Scientist: The target is a DUF2508 domain-containing protein from Clostridia: MIFMFFSKKNASKQAYRRETNELKRQIELSKTAILSAQNQFEQVVDPTLVDCYIYELNAAQLRYQFLLRRLKKRELQEV

The starting nanobody, numbered sequentially rather than by an antibody scheme, is: EVQLVESGGGVVQPGGSLRLSCAASGFTLSKPLLSWVRQAPGKGPEWVSWIAVNYGYTFYADSVKGRFTISRDNSKNTLYLQMNSLRPEDTALYYCATDLRSLLDNSSSSQGTLVTVSS

This is the structural model for those sequences.
Amino acid sequence: MIFMFFSKKNASKQAYRRETNELKRQIELSKTAILSAQNQFEQVVDPTLVDCYIYELNAAQLRYQFLLRRLKKRELQEV
Amino acid sequence: EVQLVESGGGVVQPGGSLRLSCAASGFTLSKPLLSWVRQAPGKGPEWVSWIAVNYGYTFYADSVKGRFTISRDNSKNTLYLQMNSLRPEDTALYYCATDLRSLLDNSSSSQGTLVTVSS
């Protein structure tokens, strides 16, 4: 009984930490996506591609902001 | 030598308006991407708005859409943020950036301008 209780608590903590670490990895990937999109936007000359890269850049930064808010929420819930 | 200087912050009541300015010195605001970022006390940086210079695109965070307007004056080398219908949750240090890097690592080279919305 007591061993099963500690085992469930440890498994729940490990799952929470794995999810938080995965979120941190996604944040790092989204940073790379922003930097890549900004570089492509700065180098583009074709007017049709300008629109494409502008919206791509905005989407990349919105995704980054979403992931940051999610990470901050999880860190505030750590006890 | 390259500097961004924010101004126009202050204390206002809810529902009030402010116009923030960001003046560049040591370079021209000819970068294709200019933005406003804010940081509330004890919180991380939050993107507010950005403009794709010379392409006519502006983007806003959902929390400020319809209330804030980003603009640029090429002749004055200045970026603006018109803030209307201000709310207490808009209280923050506001600063401008010439790319999104400062959002990623909080590496602003400027001091920003403080906006406080309270009754």

Colleague: All structures and binding outcomes here are computed predictions, with no experiment behind them.

Scientist: What do P32R, A52V and N54G do to the binder?

Colleague: Predicted affinity is about the same, so the starting design remains the reference. Binder Pro32 rests against target Phe41; arginine keeps that contact and hydrogen-bonds to the backbone of Phe41 and Glu42. Valine at 52 adds target Phe41 to alanine's contact with Ile54, while binder position 54 has no steady contact either way. Binder Trp47 loses target Leu62. Extra contacts alone don't guarantee a gain.

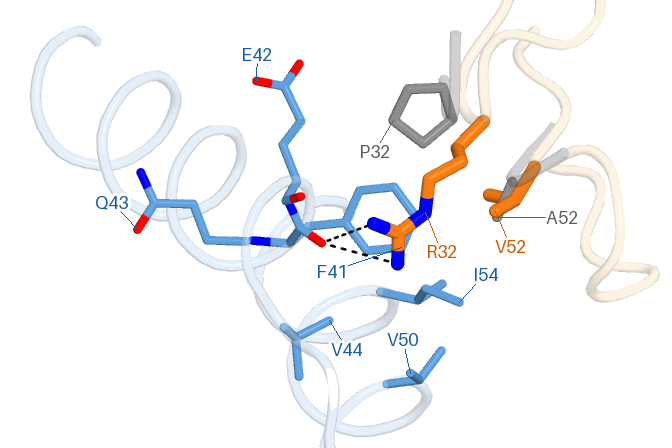
P32R and A52V near target Phe41, Glu42 and Ile54, with old side chains gray, new ones orange and target residues blue. Dashes in these pictures mark polar contacts in a single prediction; the discussion ignores those that don't recur across predictions.

Scientist: How about F59I with L100D?

Colleague: That is a large predicted loss. In the reference, binder Phe59 lies against target Ile54, Tyr55 and Asn58. Binder Leu100 meets target Ile34, Leu57 and Gln61, and its backbone hydrogen-bonds to Gln38. The variant has no reliable placement. Burying a charge beside hydrophobic residues is probably costly, though losing the aromatic ring may also matter.

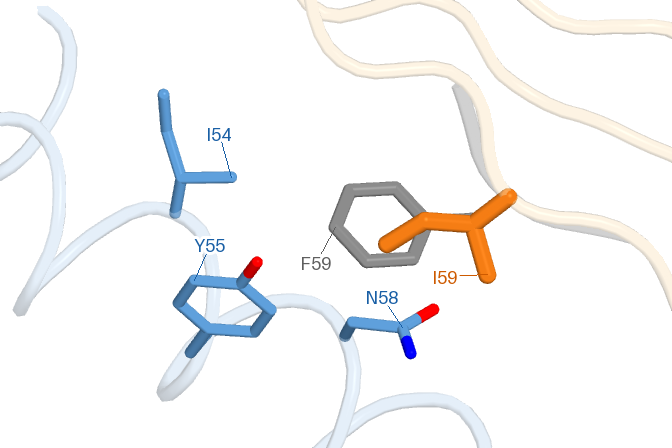
F59I overlaid on the reference pose, beside target Ile54, Tyr55 and Asn58.

Scientist: And D99A with L100N?

Colleague: The modelled interaction gets much weaker, and the binder's position becomes uncertain. Binder Asp99 only grazes target Gln38, so I suspect the loss of Leu100. Asparagine is neutral, but still a polar substitute on a largely hydrophobic patch.

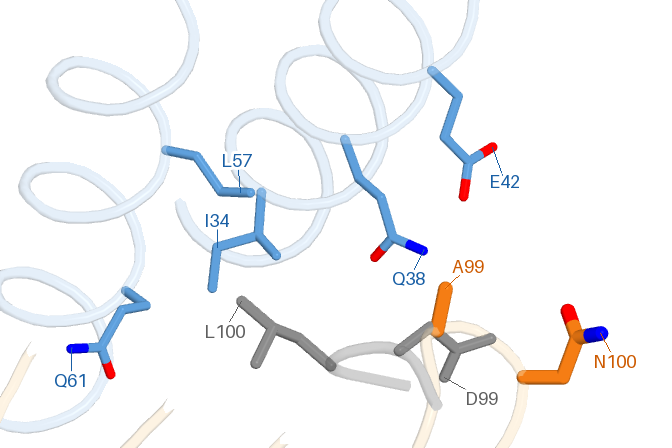
L100N and D99A overlaid on the reference pose, near target Ile34, Gln38 and Leu57.

Scientist: What happens with L100Q and R101T?

Colleague: It is a poorer predicted binder, again without a dependable pose. Binder Arg101 has only a marginal contact with target Leu35 to lose. Glutamine at 100 is longer than asparagine, but its amide may likewise be a poor partner for target Ile34 and Leu57.

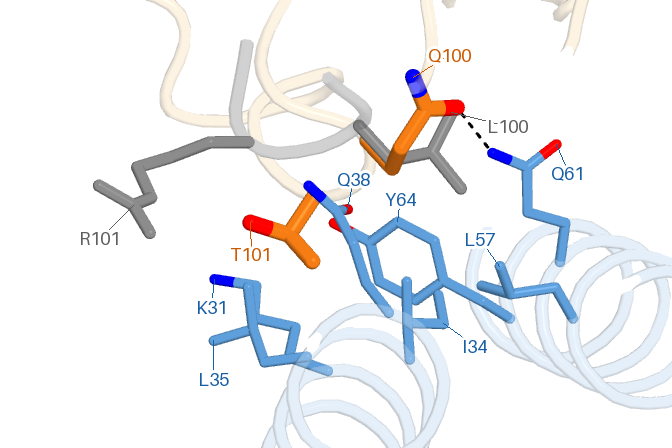
L100Q and R101T near target Ile34, Leu35 and Leu57.

Scientist: What about L33V, Y55W and Y57I?

Colleague: Predicted affinity decreases. In the reference, binder Leu33 touches target Leu57, and binder Tyr55 covers target Phe41, Val50 and Ile54. Binder Tyr57 hydrogen-bonds to target Asp51 and lies against the target's Ile54 and Tyr55. Isoleucine cannot make that side-chain bond, but with no trustworthy pose I can't separate the changes.

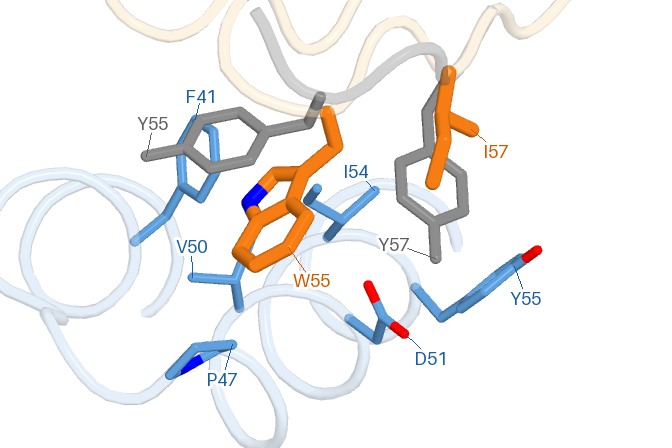
Y55W and Y57I overlaid on the reference pose, near target Phe41, Asp51 and Ile54.

Scientist: And the trial with Y55F, Y57W and D99H?

Colleague: Also a predicted loss, with no settled binding geometry. Binder positions 55 and 57 stay aromatic but lose their hydroxyls, including the likely partner of target Asp51. A ring alone may not suffice, although histidine at 99, near target Gln38, could contribute too.

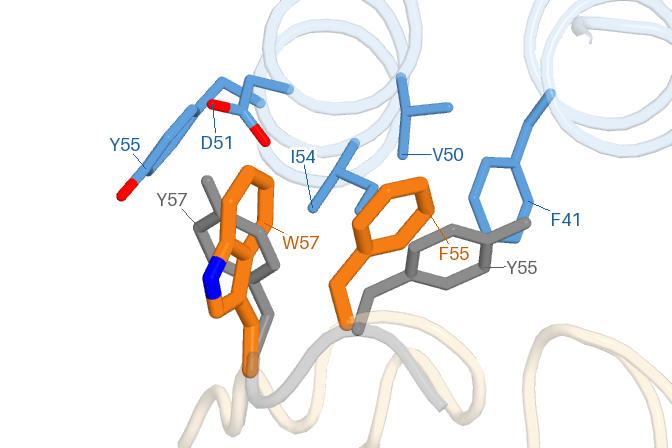
Y57W and Y55F overlaid on the reference pose, near target Val50, Asp51 and Ile54.

Scientist: What do W50Y and L104W do?

Colleague: They give a large predicted gain, and this becomes the reference. Binder Trp50 contacts target Ile54, Leu57 and Asn58, hydrogen-bonding to Asn58; the smaller tyrosine bonds to both Asn58 and Gln61. At 104, tryptophan meets the same target residues as leucine, Lys31, Ile34, Leu35 and Tyr64, and its broad ring may cover them more fully. Either change could drive the gain.

Elsewhere, target Gln38 gains a bond to the backbone of binder Thr98 and packing from Leu100. Binder Trp47, Leu100 and Leu103 lose their packing against target Leu62, Gln61 and Tyr64, respectively.

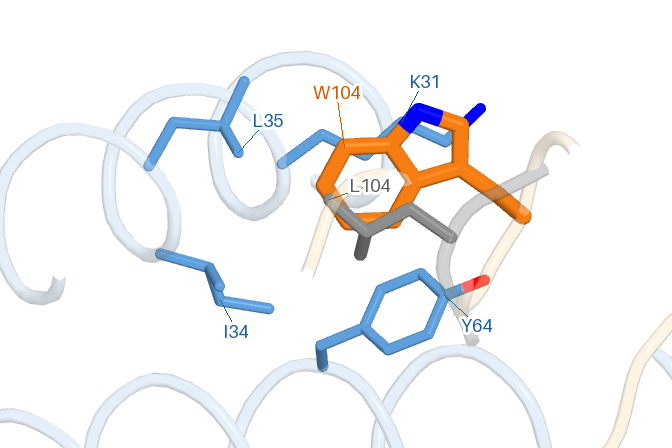
L104W beside target Lys31, Ile34, Leu35 and Tyr64.

Scientist: From there, how do T98Y, L103Y and W104Q fare?

Colleague: Predicted affinity decreases sharply, and no convincing pose emerges. Glutamine removes the ring lying across target Ile34, Leu35 and Tyr64, a plausible cause. The tyrosines also add bulk where binder Thr98 bonds through its backbone and Leu103 only skims the target, so crowding is possible.

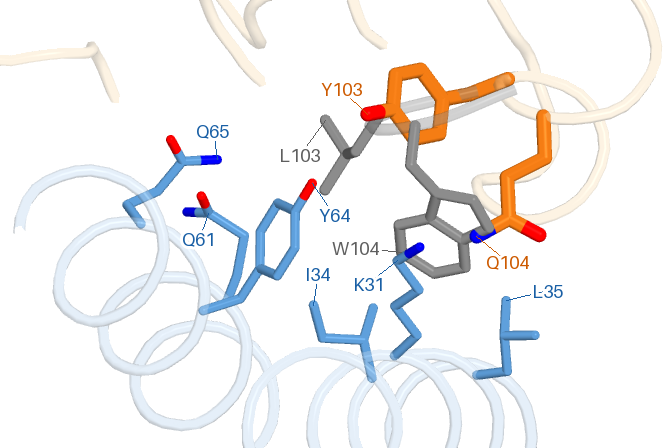
W104Q and L103Y overlaid on the reference pose, near target Ile34, Leu35, Gln61 and Tyr64.

Scientist: What about L33V with L103I?

Colleague: That makes a much poorer predicted binder. Binder Leu33 reaches target Gln38, Phe41 and Leu57 in this reference, whereas the shorter valine keeps only Phe41. Isoleucine at 103 settles against target Tyr64, and binder Tyr50 gains contact with target Leu57 and a bond to Asn58's backbone. The lost reach at 33 may outweigh those additions.

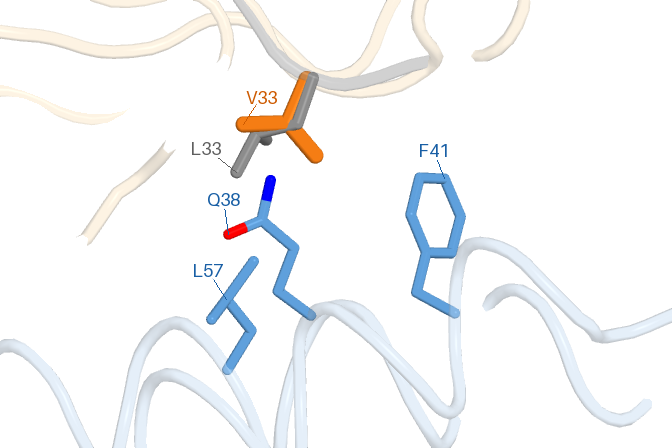
L33V beside target Gln38, Phe41 and Leu57.

Scientist: And P32S with W104L?

Colleague: The modelled interaction gets far weaker, leaving the pose unresolved. Serine replaces the rigid proline against target Phe41 and Glu42, and leucine shrinks the surface offered to target Ile34 and Leu35. This fits a preference for tryptophan at 104, but the starting design docks with leucine there, so serine may share the blame.

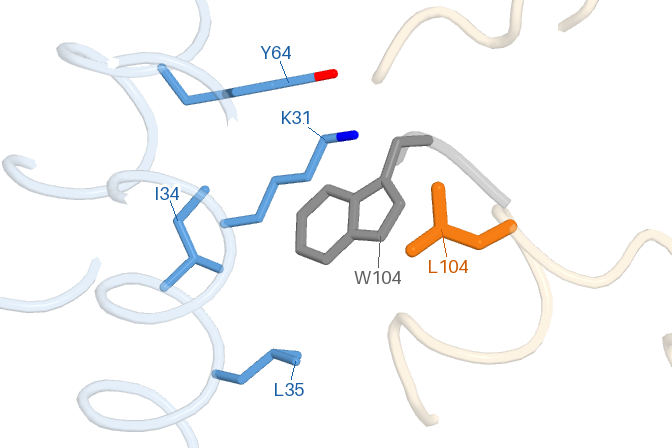
W104L overlaid on the reference pose, beside target Lys31, Ile34, Leu35 and Tyr64.

Scientist: What comes of L100F and R101F?

Colleague: A large predicted loss. In the reference, binder Leu100 fits among target Ile34, Gln38 and Leu57, with Arg101 against target Leu35. The variant can't be placed reliably. Phenylalanine is hydrophobic too, so shape may matter at 100, though replacing the charged arginine could also hurt.

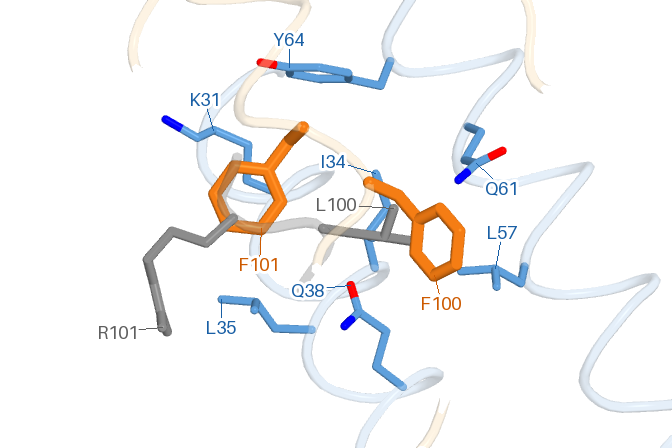
L100F and R101F near target Ile34, Leu35, Gln38 and Leu57.

Scientist: How about L33Y and D99E?

Colleague: Predicted affinity decreases steeply. Tyrosine at 33 touches target Glu42 instead of Gln38, Phe41 and Leu57, while glutamate at 99, like aspartate, hardly meets Gln38. Binder Tyr50 loses its bond and packing with target Asn58, and binder Tyr55 loses target Phe41. Perhaps the ring doesn't fit leucine's space and shifts the wider interface.

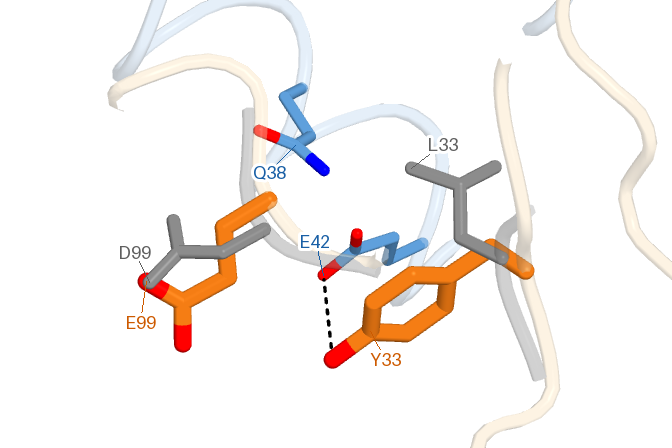
L33Y and D99E near target Gln38 and Glu42, with the reference binder overlaid on the variant's pose.

Scientist: And L33Y with Y57R and D99P?

Colleague: It is a far poorer predicted binder, with no credible pose. Besides giving up Leu33 again, it replaces the binder ring lying on target Asp51, Ile54 and Tyr55. Arginine could in principle pair with Asp51, but nothing here supports that. Proline at 99 may also distort the loop carrying binder Leu100.

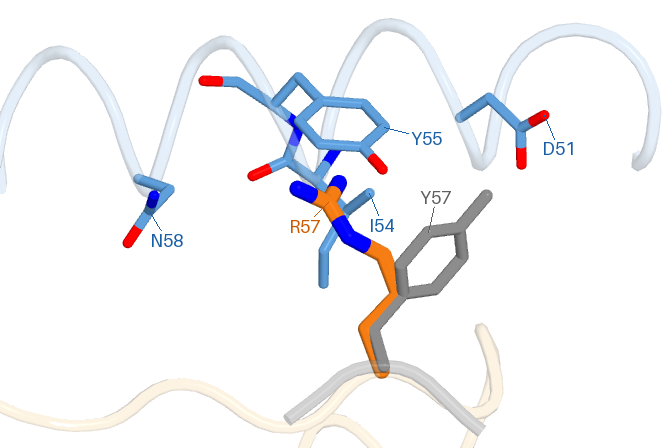
Y57R overlaid on the reference pose, beside target Asp51, Ile54 and Tyr55.

Scientist: What do P32I, Y55W and F59R do?

Colleague: The modelled interaction gets weaker. Tryptophan at 55 keeps target Phe41 and Val50 and adds Val44 and Pro47. However, isoleucine at 32 loses target Phe41 and only brushes Glu42, and arginine at 59 keeps target Asn58 but loses Ile54 and Tyr55. Binder Leu33, Tyr50 and Ala52 also stop packing against target Leu57, Gln61 and Ile54, respectively. Wider reach at the edge apparently doesn't repay losses along that helix.

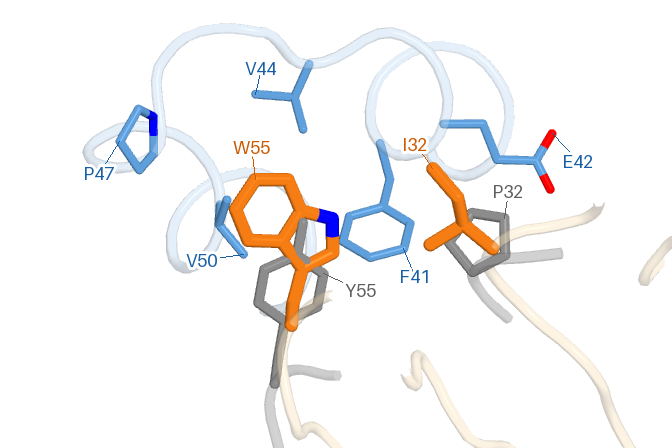
Y55W and P32I near target Phe41, Glu42, Val44 and Pro47.

Scientist: What about P32R, L34Y and A52M?

Colleague: Predicted affinity increases, and all three changes enter the reference. Arginine at 32 keeps proline's contacts with target Phe41 and Glu42 and hydrogen-bonds to the backbone of Phe41, Glu42 and Val44. Its own backbone also bonds to Glu42. Where alanine at 52 reaches only target Ile54, the long, flexible methionine spans Phe41, Ile54 and Leu57. Binder position 34 makes no lasting contact before or after.

P32R brought no gain alongside A52V and N54G, so methionine's fuller packing may matter, or arginine's value may depend on its surroundings. An indirect effect of binder Tyr34 is also possible.

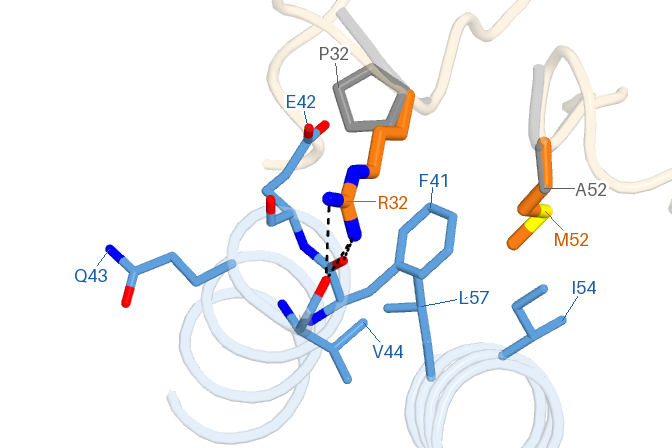
P32R and A52M near target Phe41, Glu42, Val44, Ile54 and Leu57.

Scientist: How do S30A, Y50Q and F59Y fare?

Colleague: They bring a predicted loss. Binder position 30 scarcely touches target Glu42 either way. Glutamine at 50 keeps the bond to target Gln61, but loses the packing there and the bond to Asn58. Tyrosine at 59 retains target Asn58 but loses Ile54. Binder Tyr57 also stops packing against target Asp51 and Tyr55, as does binder Leu103 against target Gln61. The changes together seem to loosen the fit along this helix.

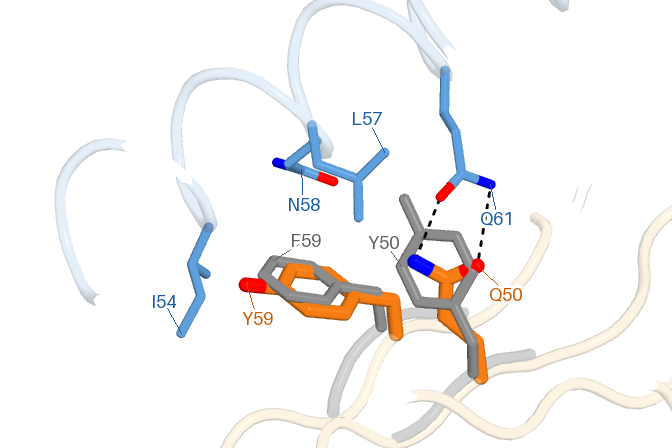
Y50Q and F59Y near target Ile54, Asn58 and Gln61.

Scientist: Which design is best overall?

Colleague: The one carrying P32R, L34Y, W50Y, A52M and L104W. It is a far better predicted binder than the start, with a confidently modelled interface: EVQLVESGGGVVQPGGSLRLSCAASGFTLSKRLYSWVRQAPGKGPEWVSYIMVNYGYTFYADSVKGRFTISRDNSKNTLYLQMNSLRPEDTALYYCATDLRSLWDNSSSSQGTLVTVSS

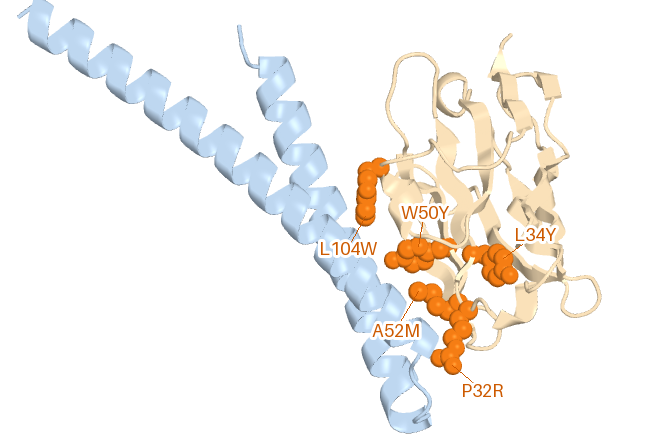
The whole final complex, with the target pale blue, the binder pale orange and side chains that differ from the start as orange spheres.

Scientist: So what does this target want from a binder?

Colleague: The predictions favor well-fitted hydrophobic side chains on its helices: binder Leu100 against target Ile34 and Leu57, a broad tryptophan at 104 over target Lys31, Ile34, Leu35 and Tyr64, and a flexible methionine at 52 between target Phe41, Ile54 and Leu57. The rings of binder Tyr55, Tyr57 and Phe59 gather around target Ile54, while binder Trp47 covers target Gln61 and Gln65.

They also favor hydrogen bonds around that packing: binder Tyr50 to target Asn58 and Gln61, Tyr57 to target Asp51, Arg32 to the target backbone around Glu42, and the binder backbone at 98 and 100 to target Gln38.

They disfavor designs with polar or aromatic residues at binder position 100, valine or tyrosine at 33, smaller residues at 104, or replacements for Tyr57 and Phe59. Since every trial combines changes, each preference at a single position remains an inference.